How does a small protein grip a surface where greasy side chains lie right beside charged ones? The target here, an SCP2 sterol-binding domain-containing protein from Bacillota, offers a mostly helical site with methionines, a valine and a leucine among acids and arginines. Every binding outcome below, like every structure, comes from computation rather than measurement.

Target sequence: MATAEELREALEDFVFRYREEPRLKVMNRDWDRVLHVAPTDLPEGHFTLRVKDGDVFLEDGAPENPDMVLRATSDLLTDLFFGDISPTEPYMKGDLRIEASEEDTMRLDVITLMIWGE

Starting binder, a 74-residue minibinder: SEEYFALVTEIRKLTRELISRALREGASDDELREAFDLGVDIYRLIDNRSPDPDAEEELQEAIEELREAIEELQ

Predicted structure:
């Protein structure tokens, strides 16, 4: 089980990598969204990723009105946001649940492709 | 219906392939944007449509569009 600090570090790394790809800012400029990072096994490890004006910001705690929710164990979320594993197999197996519209799910997938190629 | 969801599954695969290929082939920013916008349009259709025979036909047309776009990158 990852700690909240380990998950935060993965999310900070993700934000850094997102910002290193300038095409993401252009592509996502019209996509303002709130993402709840929701570990199933770590009550103090809930976070918010906020997409605004094509940028991404990390906030502590669960959002009140998320557009998207990622539900998985803290270990899986940490590995995903460090880019150590692809989300594809966990998603297909049901270990990663994505509660989002089809468009928003596709946009998340494009972000992972542009950052890690997977 | 099972057919409808099979079409959505194929669209997910093709959309991922299109964007992946555009990135690997060094597509221009304009080409990448066009590929991305096609995906957005198709997924908005899926989000806003009830499963029915007309929706299935629209998804089949979307699949053809995605395949064509993939071929144009080669």
């Amino acid at each position: 089980m990852a700690t909240a600090e380990e998950l935060r570090e993965a999310l900070e790394d993700f934000v850094f990598r997102y910002r290193e790809e300038p095409r993401l800012k252009v592509m996502n400029r019209d996509w303002d969204r709130v993402l709840h990072v929701a570990p199933t096994d770590l009550p103090e490890g809930h976070f918010t990723l906020r997409v605004k004006d094509g940028d991404v910001f990390l906030e502590d705690g669960a959002p009140e009105n998320p557009d998207m929710v990622l539900r998985a164990t803290s270990d899986l979320l940490t590995d995903l946001f460090f880019g150590d594993i692809s989300p594809t197999e966990p998603y297909m197996k049901g270990d990663l649940r994505i509660e989002a519209s089809e468009e928003d799910t596709m946009r998340l997938d494009v972000i992972t492709l542009m950052i890690w190629g997977e | 219906s099972e057919e409808y969801f099979a079409l959505v599954t194929e669209i997910r695969k093709l959309t991922r392939e299109l964007i992946s290929r555009a990135l690997r082939e060094g597509a221009s920013d304009d080409e990448l944007r066009e590929a991305f916008d096609l995906g957005v349009d198709i997924y908005r259709l899926i989000d806003n449509r009830s499963p029915d025979p007309d929706a299935e036909e629209e998804l089949q047309e979307a699949i053809e569009e995605l395949r064509e776009a993939i071929e144009e990158l080669q």

The binder meets the site with its first two helices. Each new design edits the working design, the best so far, and is compared with it. Edits always refer to binder residues.

## Design 1: I19Q

Would the I19Q variant outcompete the working design for the target?

Result: No, it is predicted to lose. On helix 1, I19 rests against the target's V110 and L113. Glutamine only grazes these and target M106, and the binder's R16 loses its packing against L113. A polar amide probably makes a poor cover for this nonpolar patch.

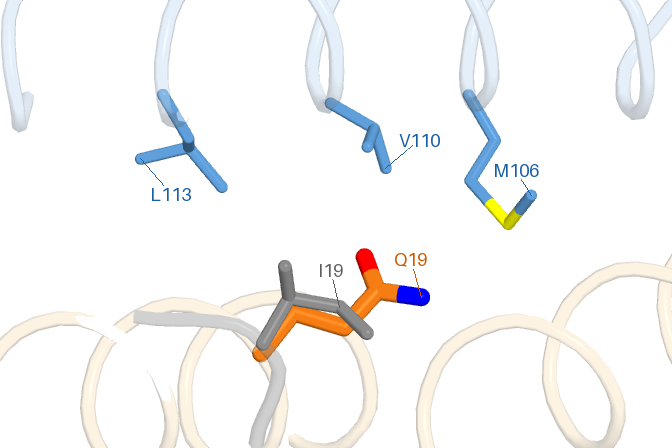
I19Q near target M106, V110 and L113, with the old side chain gray, the new one orange and target residues blue. Only one of the repeated predictions is pictured each time, with dashes for its possible hydrogen bonds; only those that persist from model to model count as bonds in the text.

## Design 2: F36M

Is there any binding benefit from F36M?

Result: No predicted benefit, and no harm. F36, on helix 2, lies against target M27, M106, R107 and V110. Methionine keeps all but R107, which suggests that a flexible nonpolar chain can stand in for the ring. The working design keeps F36.

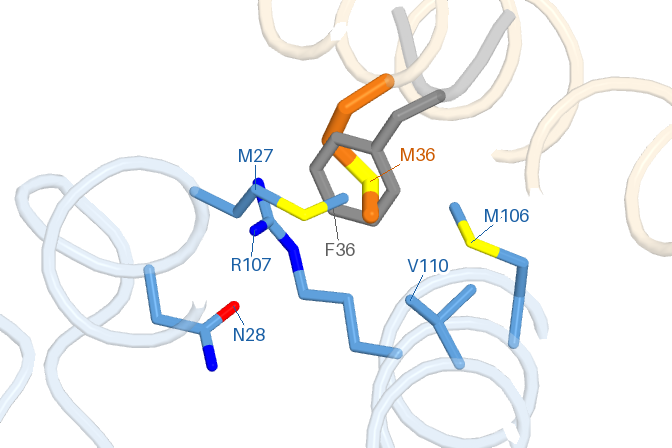
F36M with target M27, N28, M106, R107 and V110.

## Design 3: R12L/L23R/V40A

Which direction does binding move with R12L/L23R/V40A?

Result: Steeply downward, in the prediction. Beforehand, R12 forms a salt bridge with target E102, L23 covers target L113 and M114, and V40 touches target M106. The variant has no reliable placement on the target, so its contacts cannot be read, and this design alone cannot apportion the blame.

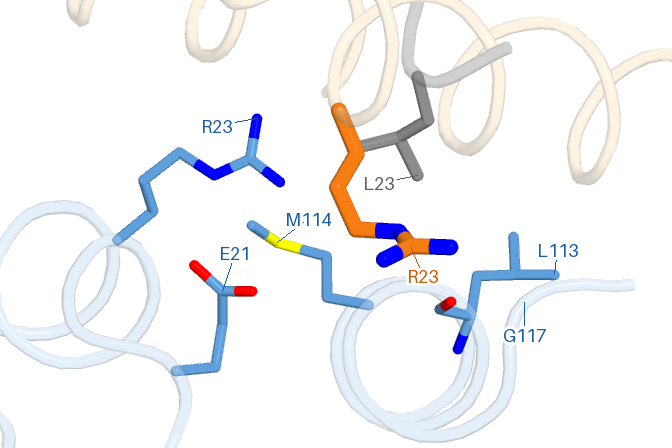
The L23R edit with target E21, R23, L113, M114 and G117.

## Design 4: L23D

Would the L23D variant outcompete the working design?

Result: No, it would be expected to lose. Aspartate gives up the helix 1 leucine's packing against target L113 and M114 and forms a salt bridge with the target's R23, while binder S20 picks up L113. An exposed ion pair competes with water, and apparently does not repay the lost hydrophobic contact.

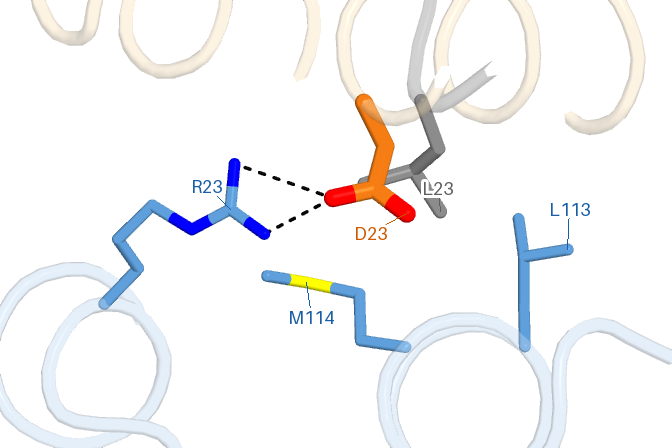
L23D beside target R23, L113 and M114.

## Design 5: V40A

Does V40A bring any binding benefit?

Result: None. It is a large predicted liability. Valine on helix 2 touches target M106, whereas alanine touches target E103 instead. Binder R33 gains a hydrogen bond to the backbone of target V26 and a salt bridge with target D30, yet these do not rescue it. Losing nonpolar contact with M106 is a likely cause, and this edit could be enough to explain design 3.

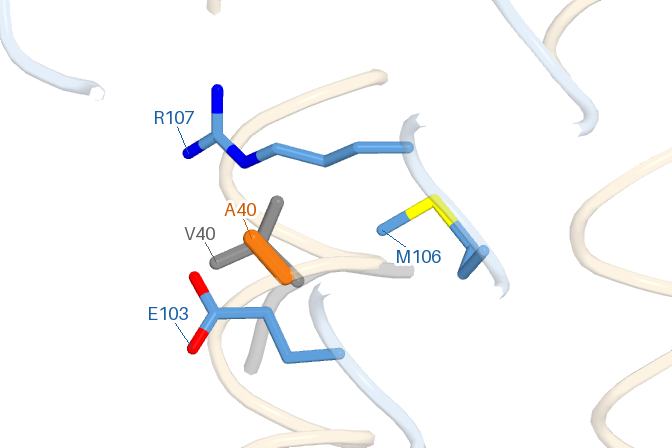
V40A with target E103, M106 and R107.

## Design 6: R16K/F36M/D47T

Which way does binding move with R16K/F36M/D47T?

Result: Far downward in the model, with no dependable bound arrangement. In the working design, R16 pairs with target D109, lies against L113 and hydrogen-bonds to the backbone of E118. D47 hydrogen-bonds to the backbone of target E102 and E103. Since F36M alone is neutral, suspicion falls on the other edits or on the combination.

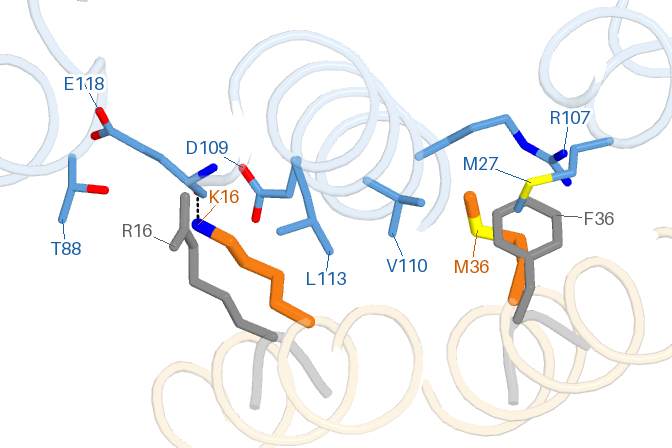
F36M and R16K with target M27, T88, R107, D109, V110, L113 and E118.

## Design 7: D47R

Would D47R let the binder outcompete the working design?

Result: No, it is predicted to lose badly, and it cannot be placed with confidence. D47, on helix 2, sits near the like charge of target E103, so reversing its charge might look attractive. But it also nestles against target S101 and E102 and bonds to the backbone where a target helix begins. Such backbone NH groups welcome a carboxylate, and arginine's side chain cannot accept their hydrogen bonds, which may explain the loss.

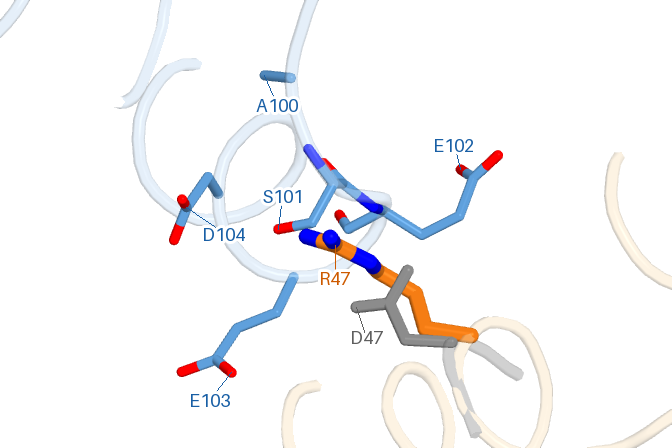
D47R laid onto the earlier design's pose, with target A100, S101, E102, E103 and D104.

## Design 8: V40E

Is any binding benefit gained from V40E?

Result: None; the model makes it a severe liability. Glutamate forms a salt bridge with target R107, but leaves M106 and presses against the like-charged target E103. Binder R44 also stops packing against E103. As with alanine, the M106 contact disappears, and charge repulsion may add to the cost.

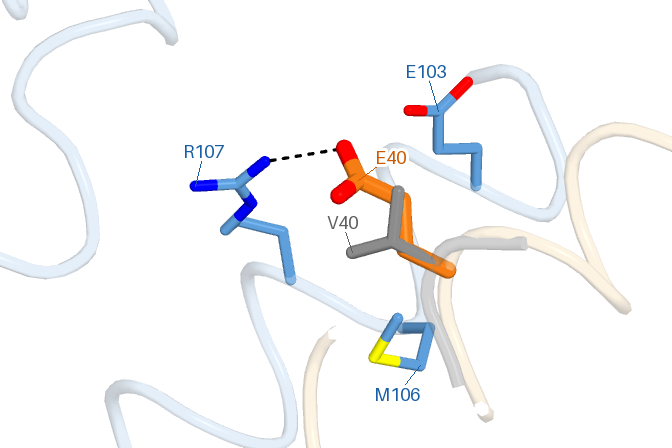
V40E among target E103, M106 and R107.

## Design 9: G39A

In which direction does G39A move binding?

Result: Upward, by prediction. Glycine on helix 2 scarcely reaches target M106, while alanine's methyl group settles against it. That probably fills a small gap, and alanine also favors a helix more than glycine does. G39A joins the working design.

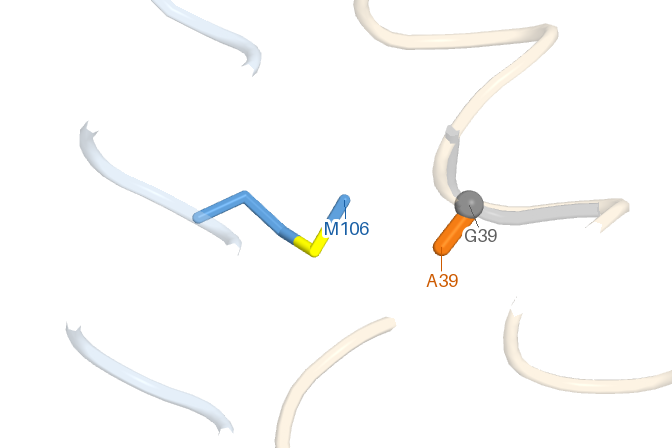
G39A next to target M106.

## Design 10: I19V/A39E/V40I

Would the I19V/A39E/V40I variant outcompete the working design?

Result: No, it is expected to fall far behind. V19 retains isoleucine's contacts with target V110 and L113. E39 loses the packing against target M106 and only brushes V110, and I40 loses the light touch on M106 that valine has at this stage. Binder R16 also leaves target L113, and binder F36 leaves target R107. Uncovering M106 is a plausible cause, though no edit is isolated.

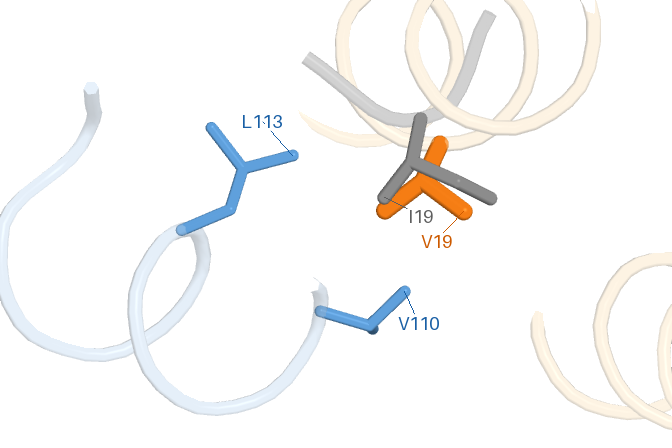
The I19V edit with target V110 and L113.

## Design 11: R16A

Does binding benefit at all from R16A?

Result: No, it is a major liability in the prediction. Alanine on helix 1 still touches target L113, but the salt bridge with D109 and the hydrogen bond to the E118 backbone are gone, and the binder shifts on the target. These polar links seem to help hold it in position.

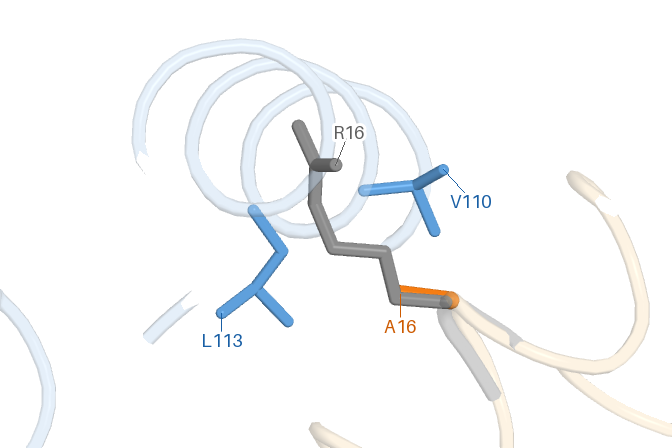
R16A with target V110 and L113, the old binder laid onto the new pose.

## Design 12: R16H

Which direction does binding take with R16H?

Result: Upward, as modelled. Histidine replaces the salt bridge to target D109 with a hydrogen bond and stays against L113, though the bond to the E118 backbone is lost. Taken with alanine, this suggests that position 16 needs a polar link to D109 but not necessarily a charge. The contacts do not show why histidine beats arginine. R16H is carried forward.

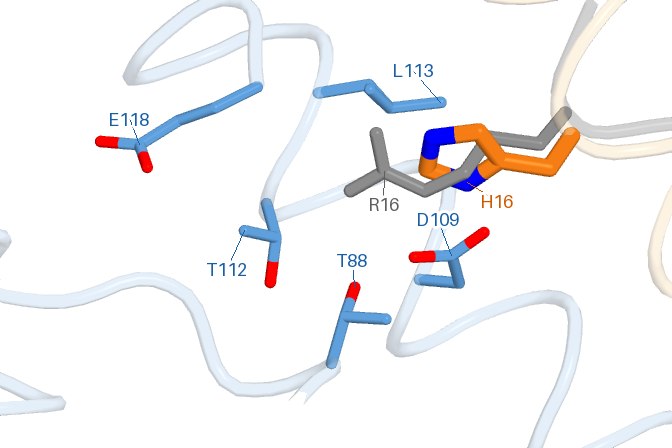
R16H with target T88, D109, T112, L113 and E118.

## Design 13: R12I

Would the R12I variant outcompete the working design?

Result: No, it is predicted to lose by a wide margin, with no trustworthy position on the target. Isoleucine cannot reproduce the salt bridge from helix 1 to target E102, so that pairing is probably an important anchor. Design 3 also removes this charge.

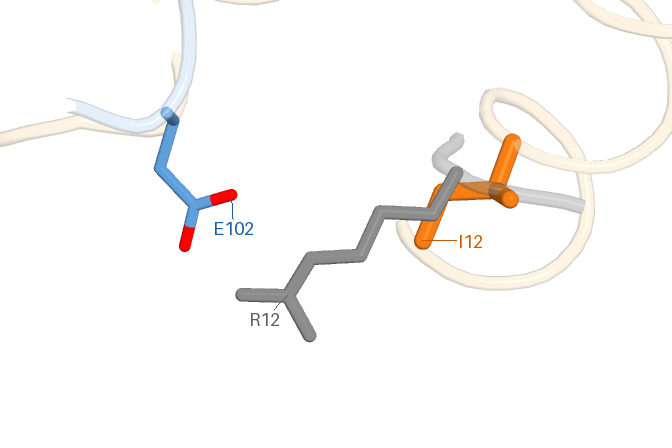
R12I near target E102.

## Design 14: R12K

Is there a binding benefit from R12K?

Result: Neither benefit nor harm is predicted. Lysine preserves the salt bridge with target E102. Set beside isoleucine, it suggests that what counts is a positive charge on a long side chain. The working design keeps R12.

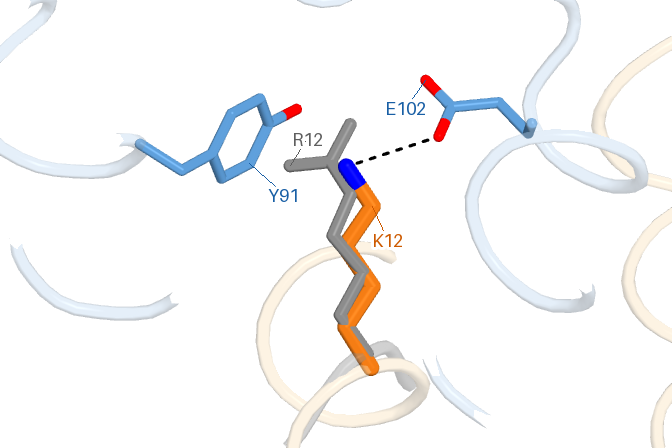
R12K with target Y91 and E102.

## Design 15: D47E

Which way does D47E move binding?

Result: Sharply downward, in the model. Glutamate still bonds to the backbone of target E102 and gains a hydrogen bond to S101, but loses the E103 backbone bond while staying near that residue's charge. Binder I46 also comes away from E102. The binder's charge is unchanged, so the extra methylene probably spoils a fit that depends on aspartate's length.

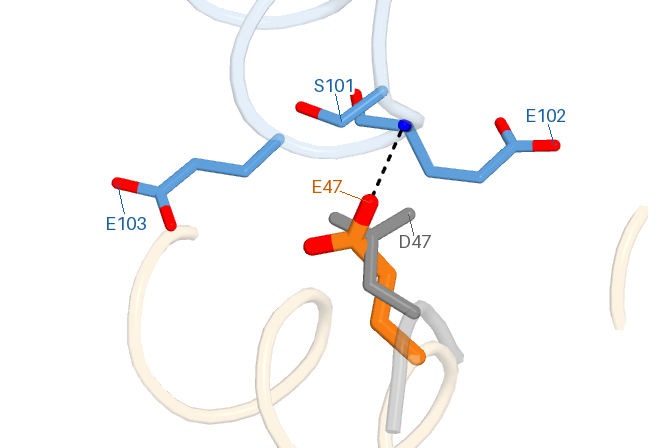
D47E beside target S101, E102 and E103.

## Design 16: L32F/F36E/D47V

Would the L32F/F36E/D47V variant outcompete the working design?

Result: No, a heavy loss is predicted, and the binder sits differently. Position 32, on helix 2, moves from target R23 to M27. E36 trades the ring's broad packing for a salt bridge with target R107, close to the like charge of E103. V47 touches target E102 and T105 but makes no backbone hydrogen bonds. Lost packing and lost bonds could both contribute, and their shares cannot be separated.

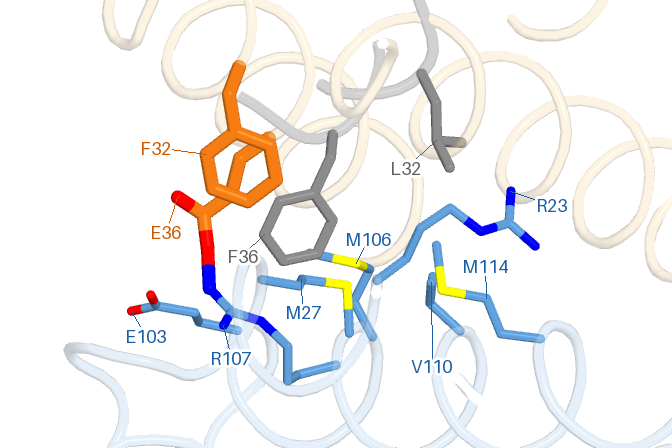
F36E and L32F with target R23, M27, E103, M106, R107, V110 and M114.

## Design 17: E64Q

Does E64Q offer any binding benefit?

Result: No benefit and no harm, as computed. Position 64 is on helix 3, and neither side chain makes lasting contact with the target, which probably explains the indifference. The working design keeps E64.

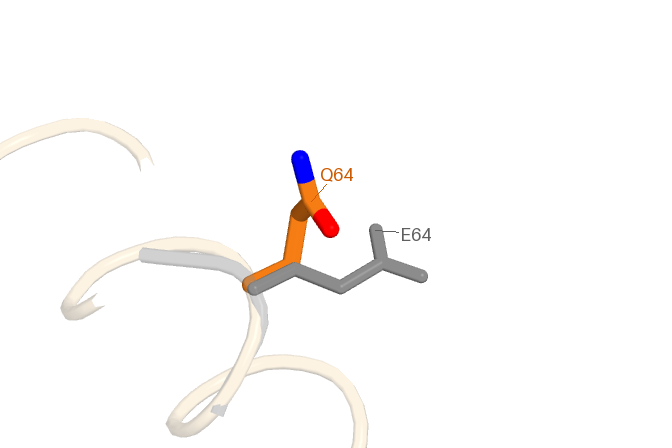
E64Q, with no target residue close enough to be drawn.

## Design 18: S20A/F36H/Y43M

Where does binding go with S20A/F36H/Y43M?

Result: Upward, the model predicts. On helix 1, A20 keeps serine's contact with target L113 and adds E118. On helix 2, H36 holds target M27 and V110 but releases M106 and R107, while M43 keeps tyrosine's contacts with target E102, E103 and M106. New packing also appears between binder H16 and target D109, binder L32 and target M27, and binder V40 and target E103. The helices may seat more snugly, but no single edit can take the credit. All three enter the working design.

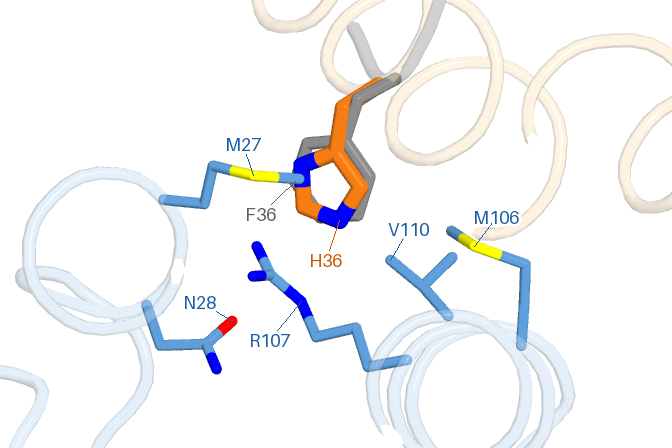
The F36H edit with target M27, N28, M106, R107 and V110.

## Design 19: D47P

Would the D47P variant outcompete the working design?

Result: No, it is expected to lose. Proline makes no sustained target contact, giving up both the packing against target S101 and E102 and the backbone bonds to E102 and E103. This again suggests that aspartate's fit matters, although the contacts do not explain why the loss is milder than with glutamate. D47 stays.

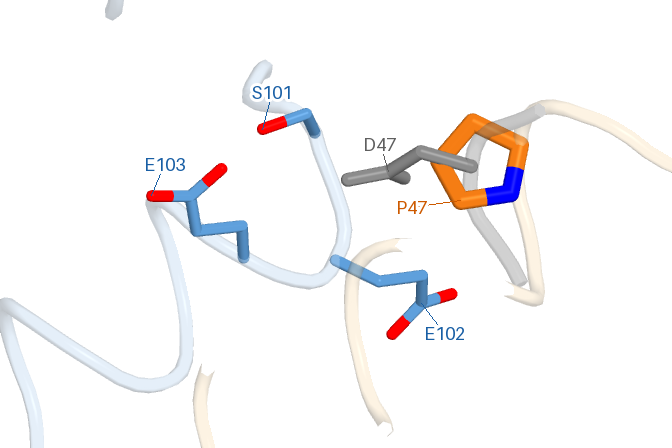
D47P with target S101, E102 and E103.

## What this target wants

The best design overall is design 18, carrying R16H/S20A/F36H/G39A/Y43M. It is predicted to bind far better than the starting binder, and its interface is modelled with confidence.

Final sequence: SEEYFALVTEIRKLTHELIARALREGASDDELREAHDLAVDIMRLIDNRSPDPDAEEELQEAIEELREAIEELQ

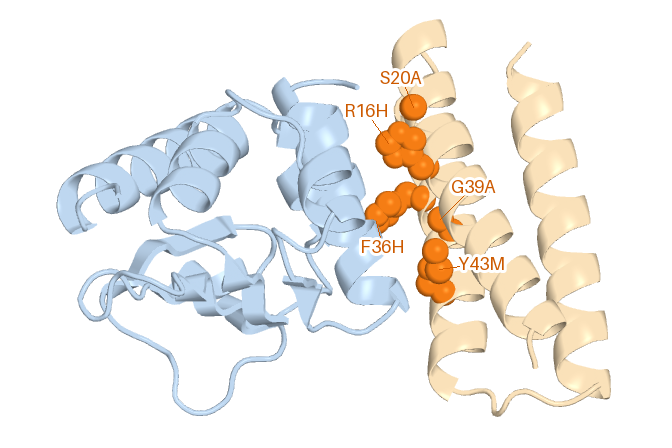
The whole final complex, with the target pale blue, the binder pale orange and side chains that differ from the start shown as orange spheres.

The predictions favor close nonpolar cover across the site. Binder I19 and L23 lie over target V110, L113 and M114, while A39 and V40 lie against target M106. Position 36, facing target M27 and V110, is more forgiving: phenylalanine and methionine are about equal, and histidine works in the company of A20 and M43.

Around that cover, they favor specific polar partners: arginine or lysine at binder position 12 for target E102, histidine at 16 for target D109, and aspartate at 47 for the backbone of target E102 and E103. The final model also pairs binder R24 with target E118 and binder R44 with target E103, though no edit tests either.

They disfavor glutamine at 19, shrinking V40, stripping the polar group from 12 or 16, and every tested replacement of D47, even glutamate. They also disfavor trading hydrophobic packing for an acid, as at 23 and 40, even when a new salt bridge forms.